Student: The target is a carrier domain-containing protein from Parachlamydiaceae: MPSSQSIELVIQTIQEVTQEQQKAFTPLKADTRILTDTSLDSLDLAIVVVKLEEKSGKDPFKNGFIPFSTIEELATLYDN

The starting binder is a nanobody: EVQLVESGGGLVQAGGSLRLSCVASGIEANVDFMAWYRQPPGNERDWVATILGTLKYYADSVKGRFTVSRDNAKNTLYLQMNSLEPEDTATYYCWDHEREIWGQGTLVTVSS

Co-folded model of the target and the binder:
């Protein structure tokens, strides 16, 4: 299980991108599937990834892409 | 329903180049979040490259030799493969991350 701190970071970042892209807010929790349960598309998700790297100072993909679908899966990549 | 069709495979000499295409067809098709995988003969399917919007990621074994790109007007994903080696011999598959579907594959054979 990723930390609540990492889950909060991902949720905050999704909310920022949702606002910036003028999209509808939807409920967000650990098991939310980002591309199916939210209003975000893949281009928005790219912005989320960029913001997570900026906020965390981490690049979890530097040695290769690690697939994710849910908020908790993405949060795990930034948890250490 | 979305379908993915790869093309561009074939026989090439070591040191050569090929460009693979993956066309996404169907209503709501897009190539915004796509990947290339490859399956060498007798082996498991290995990750090659991913494109997510403007973000591009590569396996260490192909960095500097392979380039992933897309043409949204044609709903087409590309893999430019340069400096090919016999170890690149495999069936190459495209994967659509949004829809979780595979293409049928295209065979690349690199001879020494």
């Amino acid at each position: 299980m990723p930390s609540s701190q990492s889950i909060e970071l991902v949720i905050q970042t999704i909310q920022e991108v949702t606002q910036e892209q003028q999209k509808a807010f939807t409920p967000l929790k650990a098991d939310t599937r980002i591309l199916t349960d939210t209003s975000l598309d893949s281009l928005d998700l790219a912005i989320v990834v960029v913001k997570l790297e900026e906020k965390s100072g981490k690049d979890p993909f530097k040695n290769g892409f690690i697939p994710f679908s849910t908020i908790e899966e993405l949060a795990t990549l930034y948890d250490n | 329903e979305v379908q993915l069709v790869e093309s561009g495979g074939g026989l090439v000499q070591a040191g050569g180049s090929l460009r693979l295409s993956c066309v996404a067809s169907g209503i709501e098709a897009n190539v915004d979040f796509m990947a290339w995988y490859r399956q060498p003969p007798g082996n498991e399917r290995d990750w090659v490259a991913t494109i997510l919007g403007t973000l591009k990621y590569y396996a260490d074994s192909v960095k500097g030799r392979f380039t992933v790109s897309r043409d949204n007007a044609k709903n087409t994903l590309y893999l430019q493969m340069n400096s090919l080696e016999p170890e690149d011999t495999a069936t190459y598959y495209c994967w659509d991350h949004e829809r979780e579907i595979w293409g049928q594959g295209t065979l690349v054979t690199v001879s020494s």

Where do they meet?

Tutor: Every structure and outcome here is computed rather than measured. Numbering runs sequentially along each chain, without an antibody scheme. The nanobody's CDR2 residues Leu52 and Leu55 lie along a target helix bearing Ser42, Ala46, Val49 and Val50. Its Phe33, Trp47, Thr50 and Tyr57 surround Phe65 in a target loop. In CDR3, Glu98 hydrogen-bonds to target Ser42, and Glu100 forms a salt bridge with target Arg33.

Student: What does Tyr57→Thr + Glu98→Asp do to the nanobody?

Tutor: It is predicted to be very damaging. Tyr57 rests against target Phe61 and Phe65, and Glu98 reaches target Ser42. Shorter side chains may fall short of these partners, but the mutant has no reliable placement, and neither substitution can be singled out.

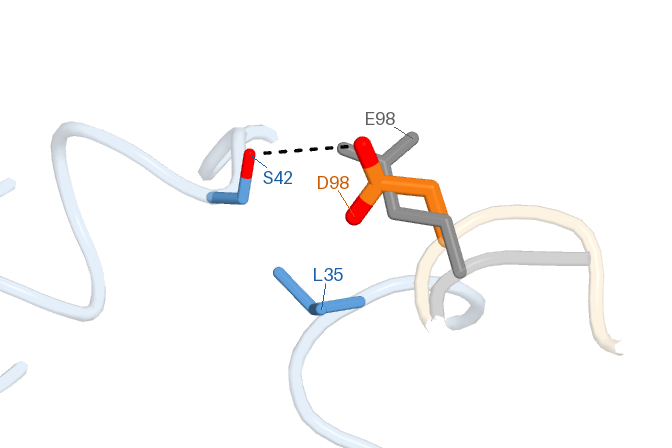
Glu98→Asp beside target Leu35 and Ser42, with the old side chain gray, the new one orange and target residues blue. Each close-up shows one of several predicted models, with close polar atoms joined by dashes; some don't hold up in repeat predictions, and the text doesn't count them.

Student: And Leu52→Glu?

Tutor: That is computed to be strongly unfavorable. Leucine contacts target Ser42 and Ala46, whereas glutamate yields no convincing complex. Burying a charge against this largely nonpolar helix is probably costly.

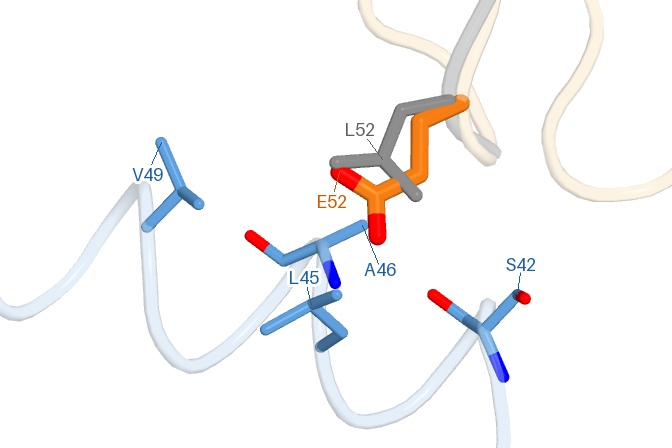
Leu52→Glu overlaid on the earlier pose, with target Ser42, Leu45, Ala46 and Val49.

Student: What about Phe33→Tyr in CDR1?

Tutor: It is predicted to be advantageous and becomes the current lead. The ring keeps target Leu35 and Phe65, gives up Leu45, and adds a hydrogen bond to the target's Phe68 backbone. That bond plausibly outweighs the losses, which include binder Glu98's bond to target Ser42.

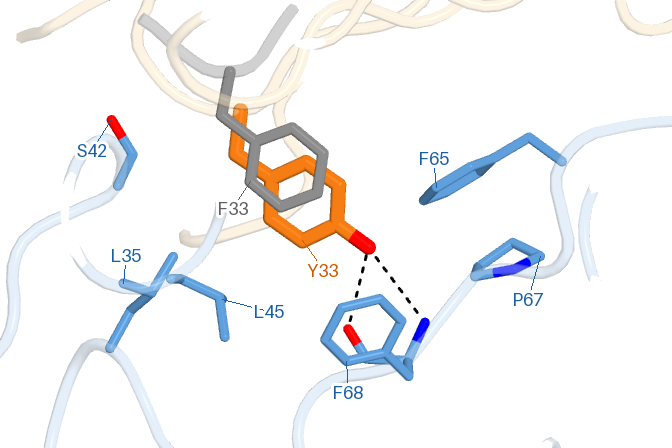
Phe33→Tyr among target Leu35, Leu45, Phe65 and Phe68.

Student: How does Thr50→Leu + Leu55→His fare?

Tutor: The pair is computed to be highly unfavorable. Thr50 touches target Phe65, and Leu55 covers target Ala46 and Val49. Crowding at 50 or polarity at 55 could be responsible, but the mutant's placement is too uncertain to tell.

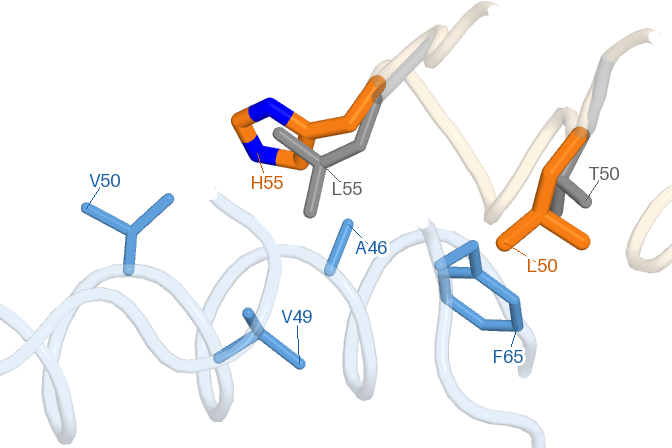
Thr50→Leu + Leu55→His overlaid on the earlier pose, with target Ala46, Val49, Val50 and Phe65.

Student: And Tyr33→Phe + Glu100→Asp?

Tutor: This mutant is predicted to be damaging. Phenylalanine regains target Leu45 but lacks the hydroxyl for the backbone bond, while the shorter aspartate loses the salt bridge to target Arg33. Either loss could matter.

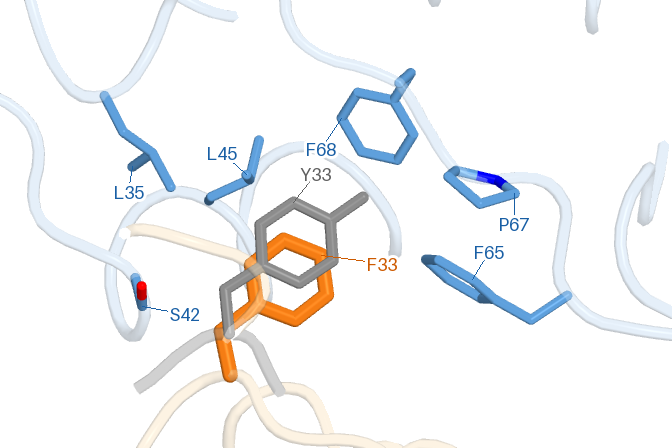
Tyr33→Phe among target Leu35, Leu45, Phe65 and Phe68.

Student: What happens with Glu98→Trp?

Tutor: It is computed to be strongly unfavorable. Tryptophan keeps glutamate's contact with target Leu35 and adds hydrogen bonds to that residue's backbone and to target Thr36, so the contacts don't explain the result.

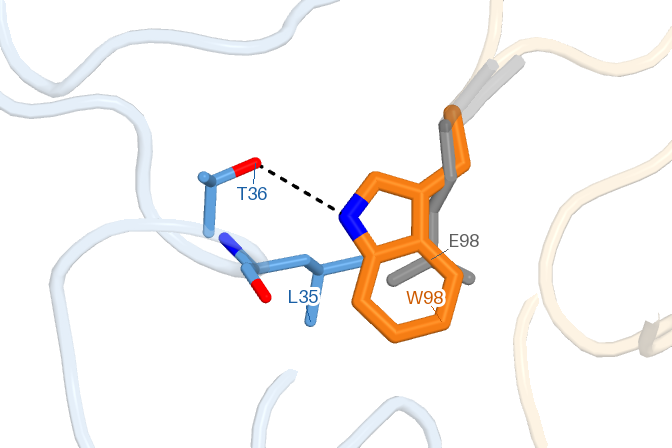
Glu98→Trp beside target Leu35 and Thr36.

Student: And Leu52→Trp + Tyr57→Trp?

Tutor: Together they are predicted to be very damaging. Both tryptophans touch more target residues and form backbone hydrogen bonds, yet binder Tyr33 loses its bond to target Phe68, and binder Leu55 leaves target Ala46. The bulky rings may disturb their neighbors' fit.

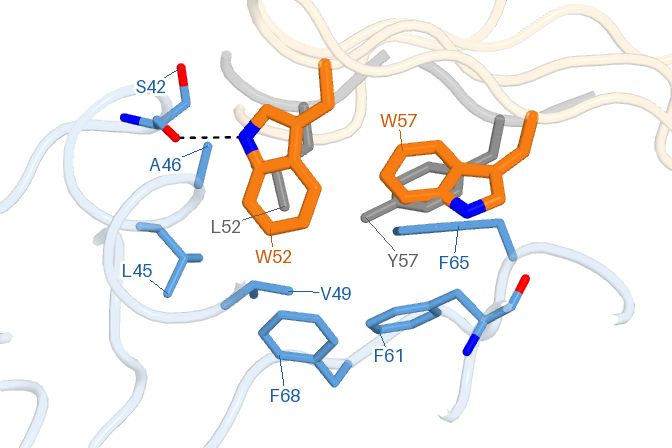
Leu52→Trp + Tyr57→Trp with target Ser42, Leu45, Phe61, Phe65 and Phe68.

Student: What about Tyr33→Arg + Tyr57→Phe?

Tutor: That combination is computed to be highly unfavorable, with no dependable pose. Arginine would bring charge where a ring meets target Leu35 and Phe65. That looks harsher than removing Tyr57's hydroxyl, but the effects aren't separated.

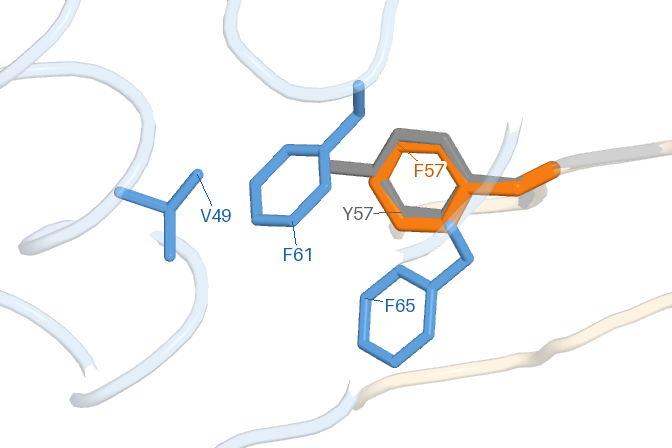
Tyr57→Phe overlaid on the earlier pose, with target Val49, Phe61 and Phe65.

Student: And Tyr33→Trp?

Tutor: It is predicted to be damaging. Tryptophan lies against target Leu35, Leu45, Phe65 and Phe68 but lacks tyrosine's backbone bond. Phenylalanine lacks it too, which suggests the hydroxyl matters more than ring size.

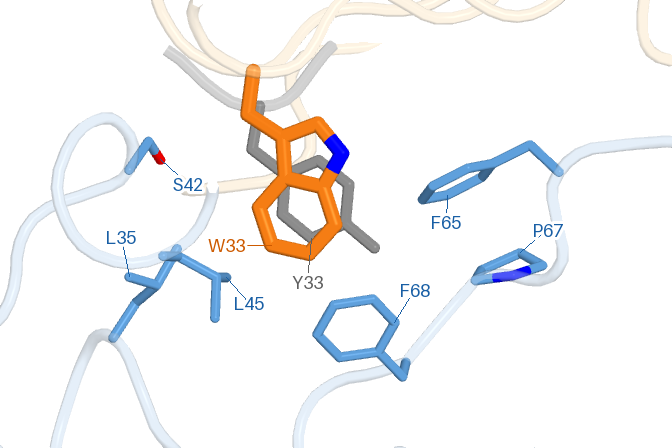
Tyr33→Trp among target Leu35, Leu45, Phe65 and Phe68.

Student: What does His97→Tyr do in CDR3?

Tutor: It is computed to be favorable, and joins Tyr33 in the current lead. Histidine touches only target Pro67, while tyrosine also reaches target Phe65, probably covering more of that loop's nonpolar surface.

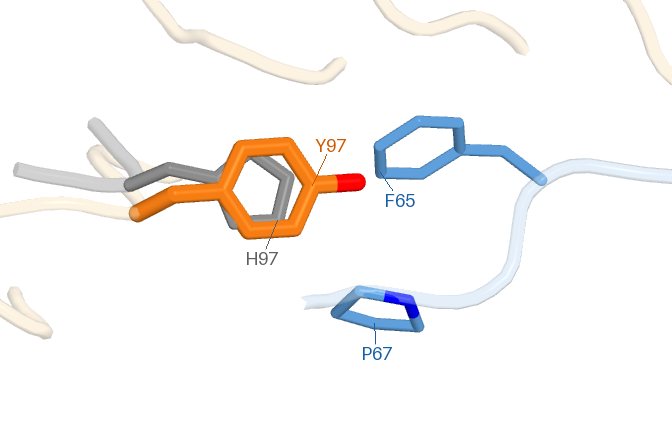
His97→Tyr beside target Phe65 and Pro67.

Student: And Tyr57→Ala?

Tutor: This substitution is predicted to be severely damaging. Tyrosine spans target Phe61 and Phe65, but alanine's methyl only grazes Phe65, so the lost aromatic packing is the likely cause.

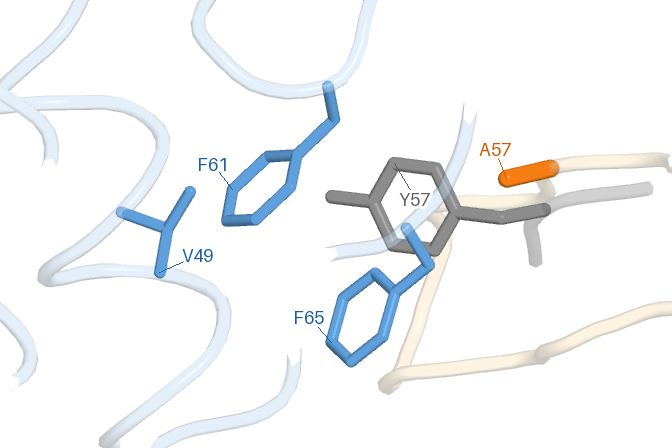
Tyr57→Ala beside target Val49, Phe61 and Phe65.

Student: How about Glu100→Tyr?

Tutor: It is predicted to be tolerated, with no real gain, so Glu100 stays. In the current lead, glutamate only brushes target Arg33. Tyrosine leans on Arg33 and hydrogen-bonds to it and to target Ser69, but such bonds may merely replace ones to water.

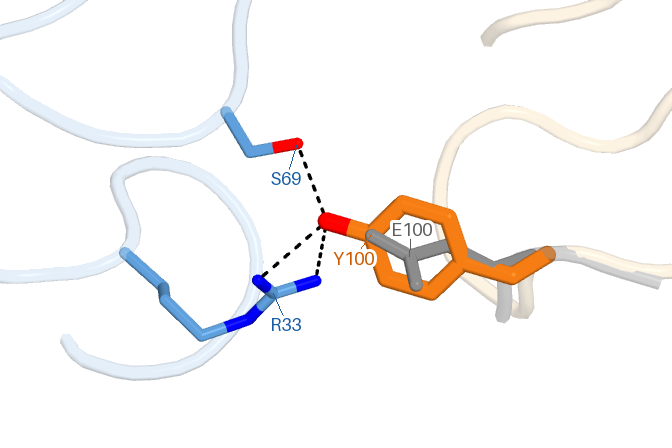
Glu100→Tyr beside target Arg33 and Ser69.

Student: And Leu55→Tyr + Tyr57→Gln?

Tutor: The mutant is computed to be strongly unfavorable and cannot be placed with confidence. Tyrosine may be too large for leucine's spot on target Ala46 and Val49, and glutamine offers target Phe61 and Phe65 no ring.

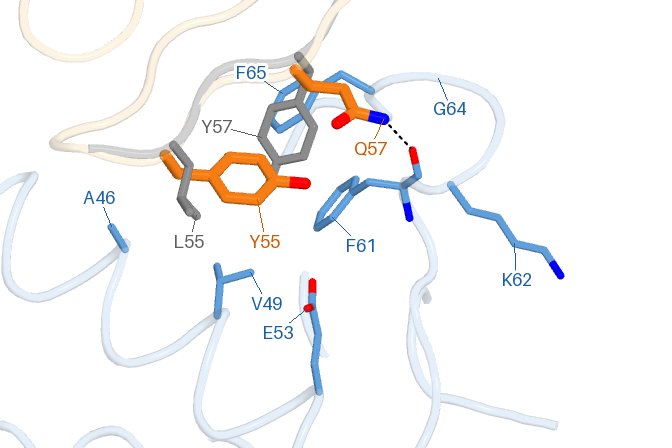
Leu55→Tyr + Tyr57→Gln with target Ala46, Val49, Phe61 and Phe65.

Student: What about Leu52→Met + Gly53→Ser?

Tutor: That pair is computed to be unfavorable. Methionine keeps leucine's contacts with target Leu45 and Phe68, and serine settles against target Ser42, which glycine only skims. These contacts offer no clear reason for the decline.

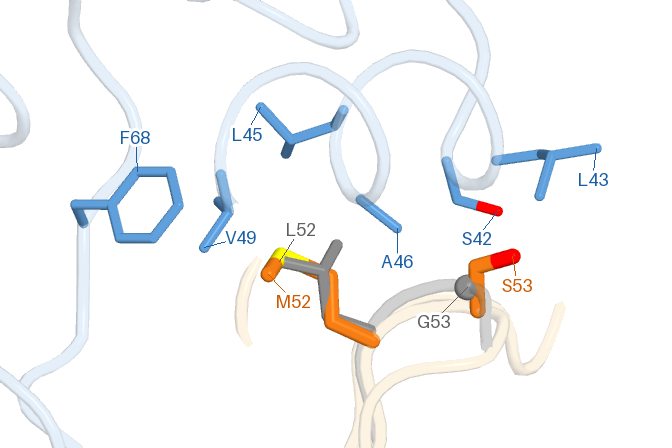
Leu52→Met + Gly53→Ser with target Ser42, Leu45, Ala46 and Phe68.

Student: And Leu52→Tyr?

Tutor: It is predicted to be very damaging, leaving no trustworthy pose. Leucine's space against target Leu45 and Phe68 probably cannot accommodate a long, rigid ring.

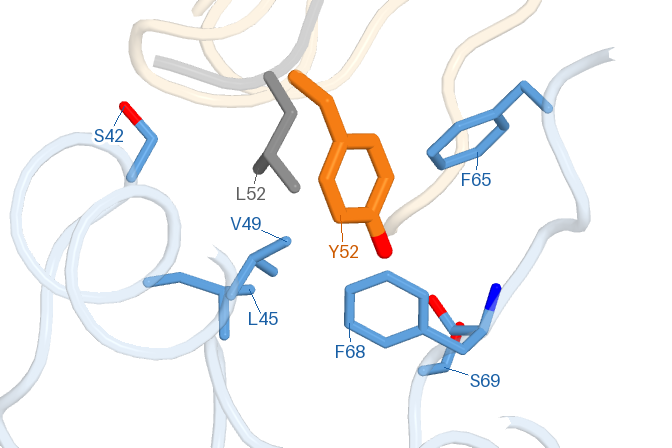
Leu52→Tyr overlaid on the earlier pose, with target Ser42, Leu45, Phe65 and Phe68.

Student: How does Gly53→Ala + Thr54→Phe fare?

Tutor: It is predicted to be advantageous, and both substitutions enter the current lead. The old residues hardly reach the helix. Now Ala53 meets target Ser42, and Phe54 spreads over target Leu43, Ala46, Ile47 and Val50. Covering that hydrophobic patch is a plausible explanation, though neither substitution appears alone.

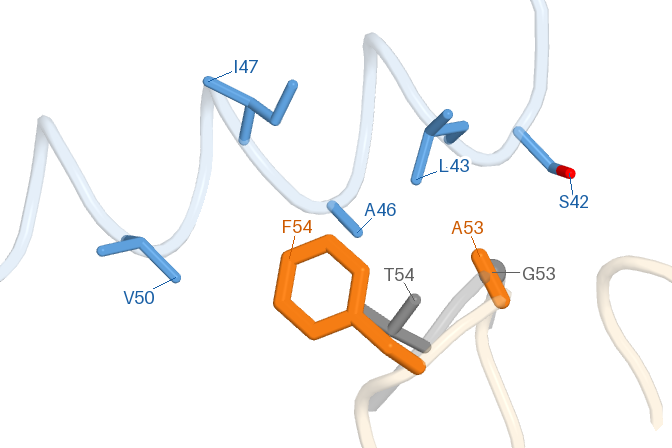
Gly53→Ala + Thr54→Phe with target Ser42, Leu43, Ala46, Ile47 and Val50.

Student: And Tyr57→Leu?

Tutor: That is computed to be unfavorable. Leucine still contacts target Phe61 and Phe65, so the partners alone don't explain it. A flat ring may simply fit them better.

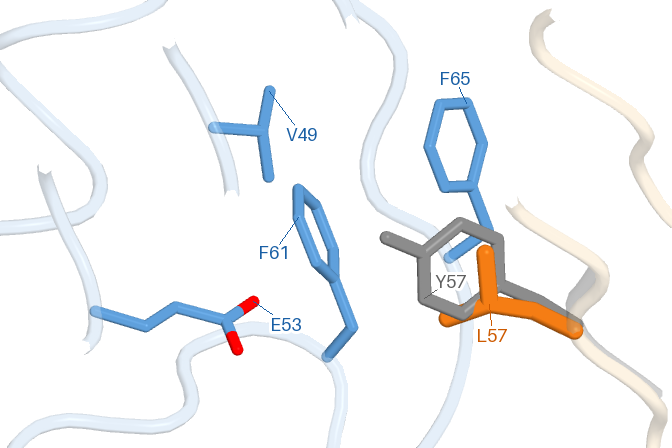
Tyr57→Leu beside target Val49, Glu53, Phe61 and Phe65.

Student: What about Leu55→Ala?

Tutor: It is predicted to be severely damaging. Leucine covers target Ala46 and Val49, while alanine keeps no consistent contact, presumably because it is too short.

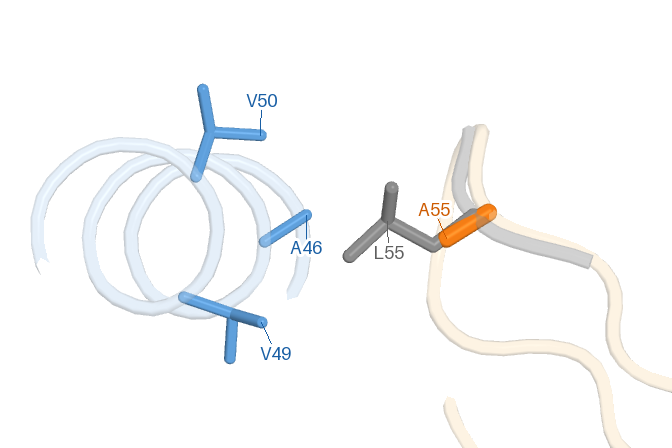
Leu55→Ala beside target Ala46, Val49 and Val50.

Student: Which design comes out best overall?

Tutor: The one carrying Phe33→Tyr + Gly53→Ala + Thr54→Phe + His97→Tyr. It is computed to be far more favorable than the start, with a confidently predicted interface.

Its sequence is: EVQLVESGGGLVQAGGSLRLSCVASGIEANVDYMAWYRQPPGNERDWVATILAFLKYYADSVKGRFTVSRDNAKNTLYLQMNSLEPEDTATYYCWDYEREIWGQGTLVTVSS

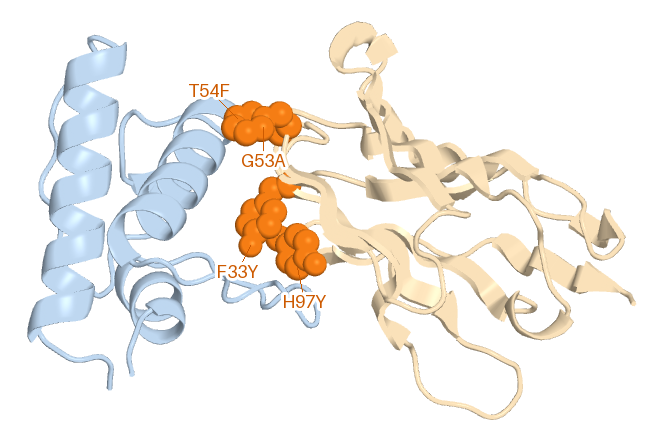
The final complex, with the target pale blue, the binder pale orange and side chains that differ from the start as orange spheres.

Student: So what does this target want from a binder?

Tutor: The predictions favor aromatic rings around the target's Phe65 loop: the binder's Tyr57, Tyr97 and Tyr33, whose hydroxyl can reach the target's Phe68 backbone, alongside the unvaried framework Trp47. Along the target helix they favor fitted nonpolar side chains, with leucine at binder positions 52 and 55 and the Ala53 and Phe54 pair between them. Binder position 100 accepts glutamate or tyrosine.

On the binder, they disfavor charge or large rings at 52, trimming 55 or 57 to alanine, replacing Tyr33, and tryptophan at 98. Extra contacts alone don't ensure better predicted binding, and size and shape appear to matter at least as much.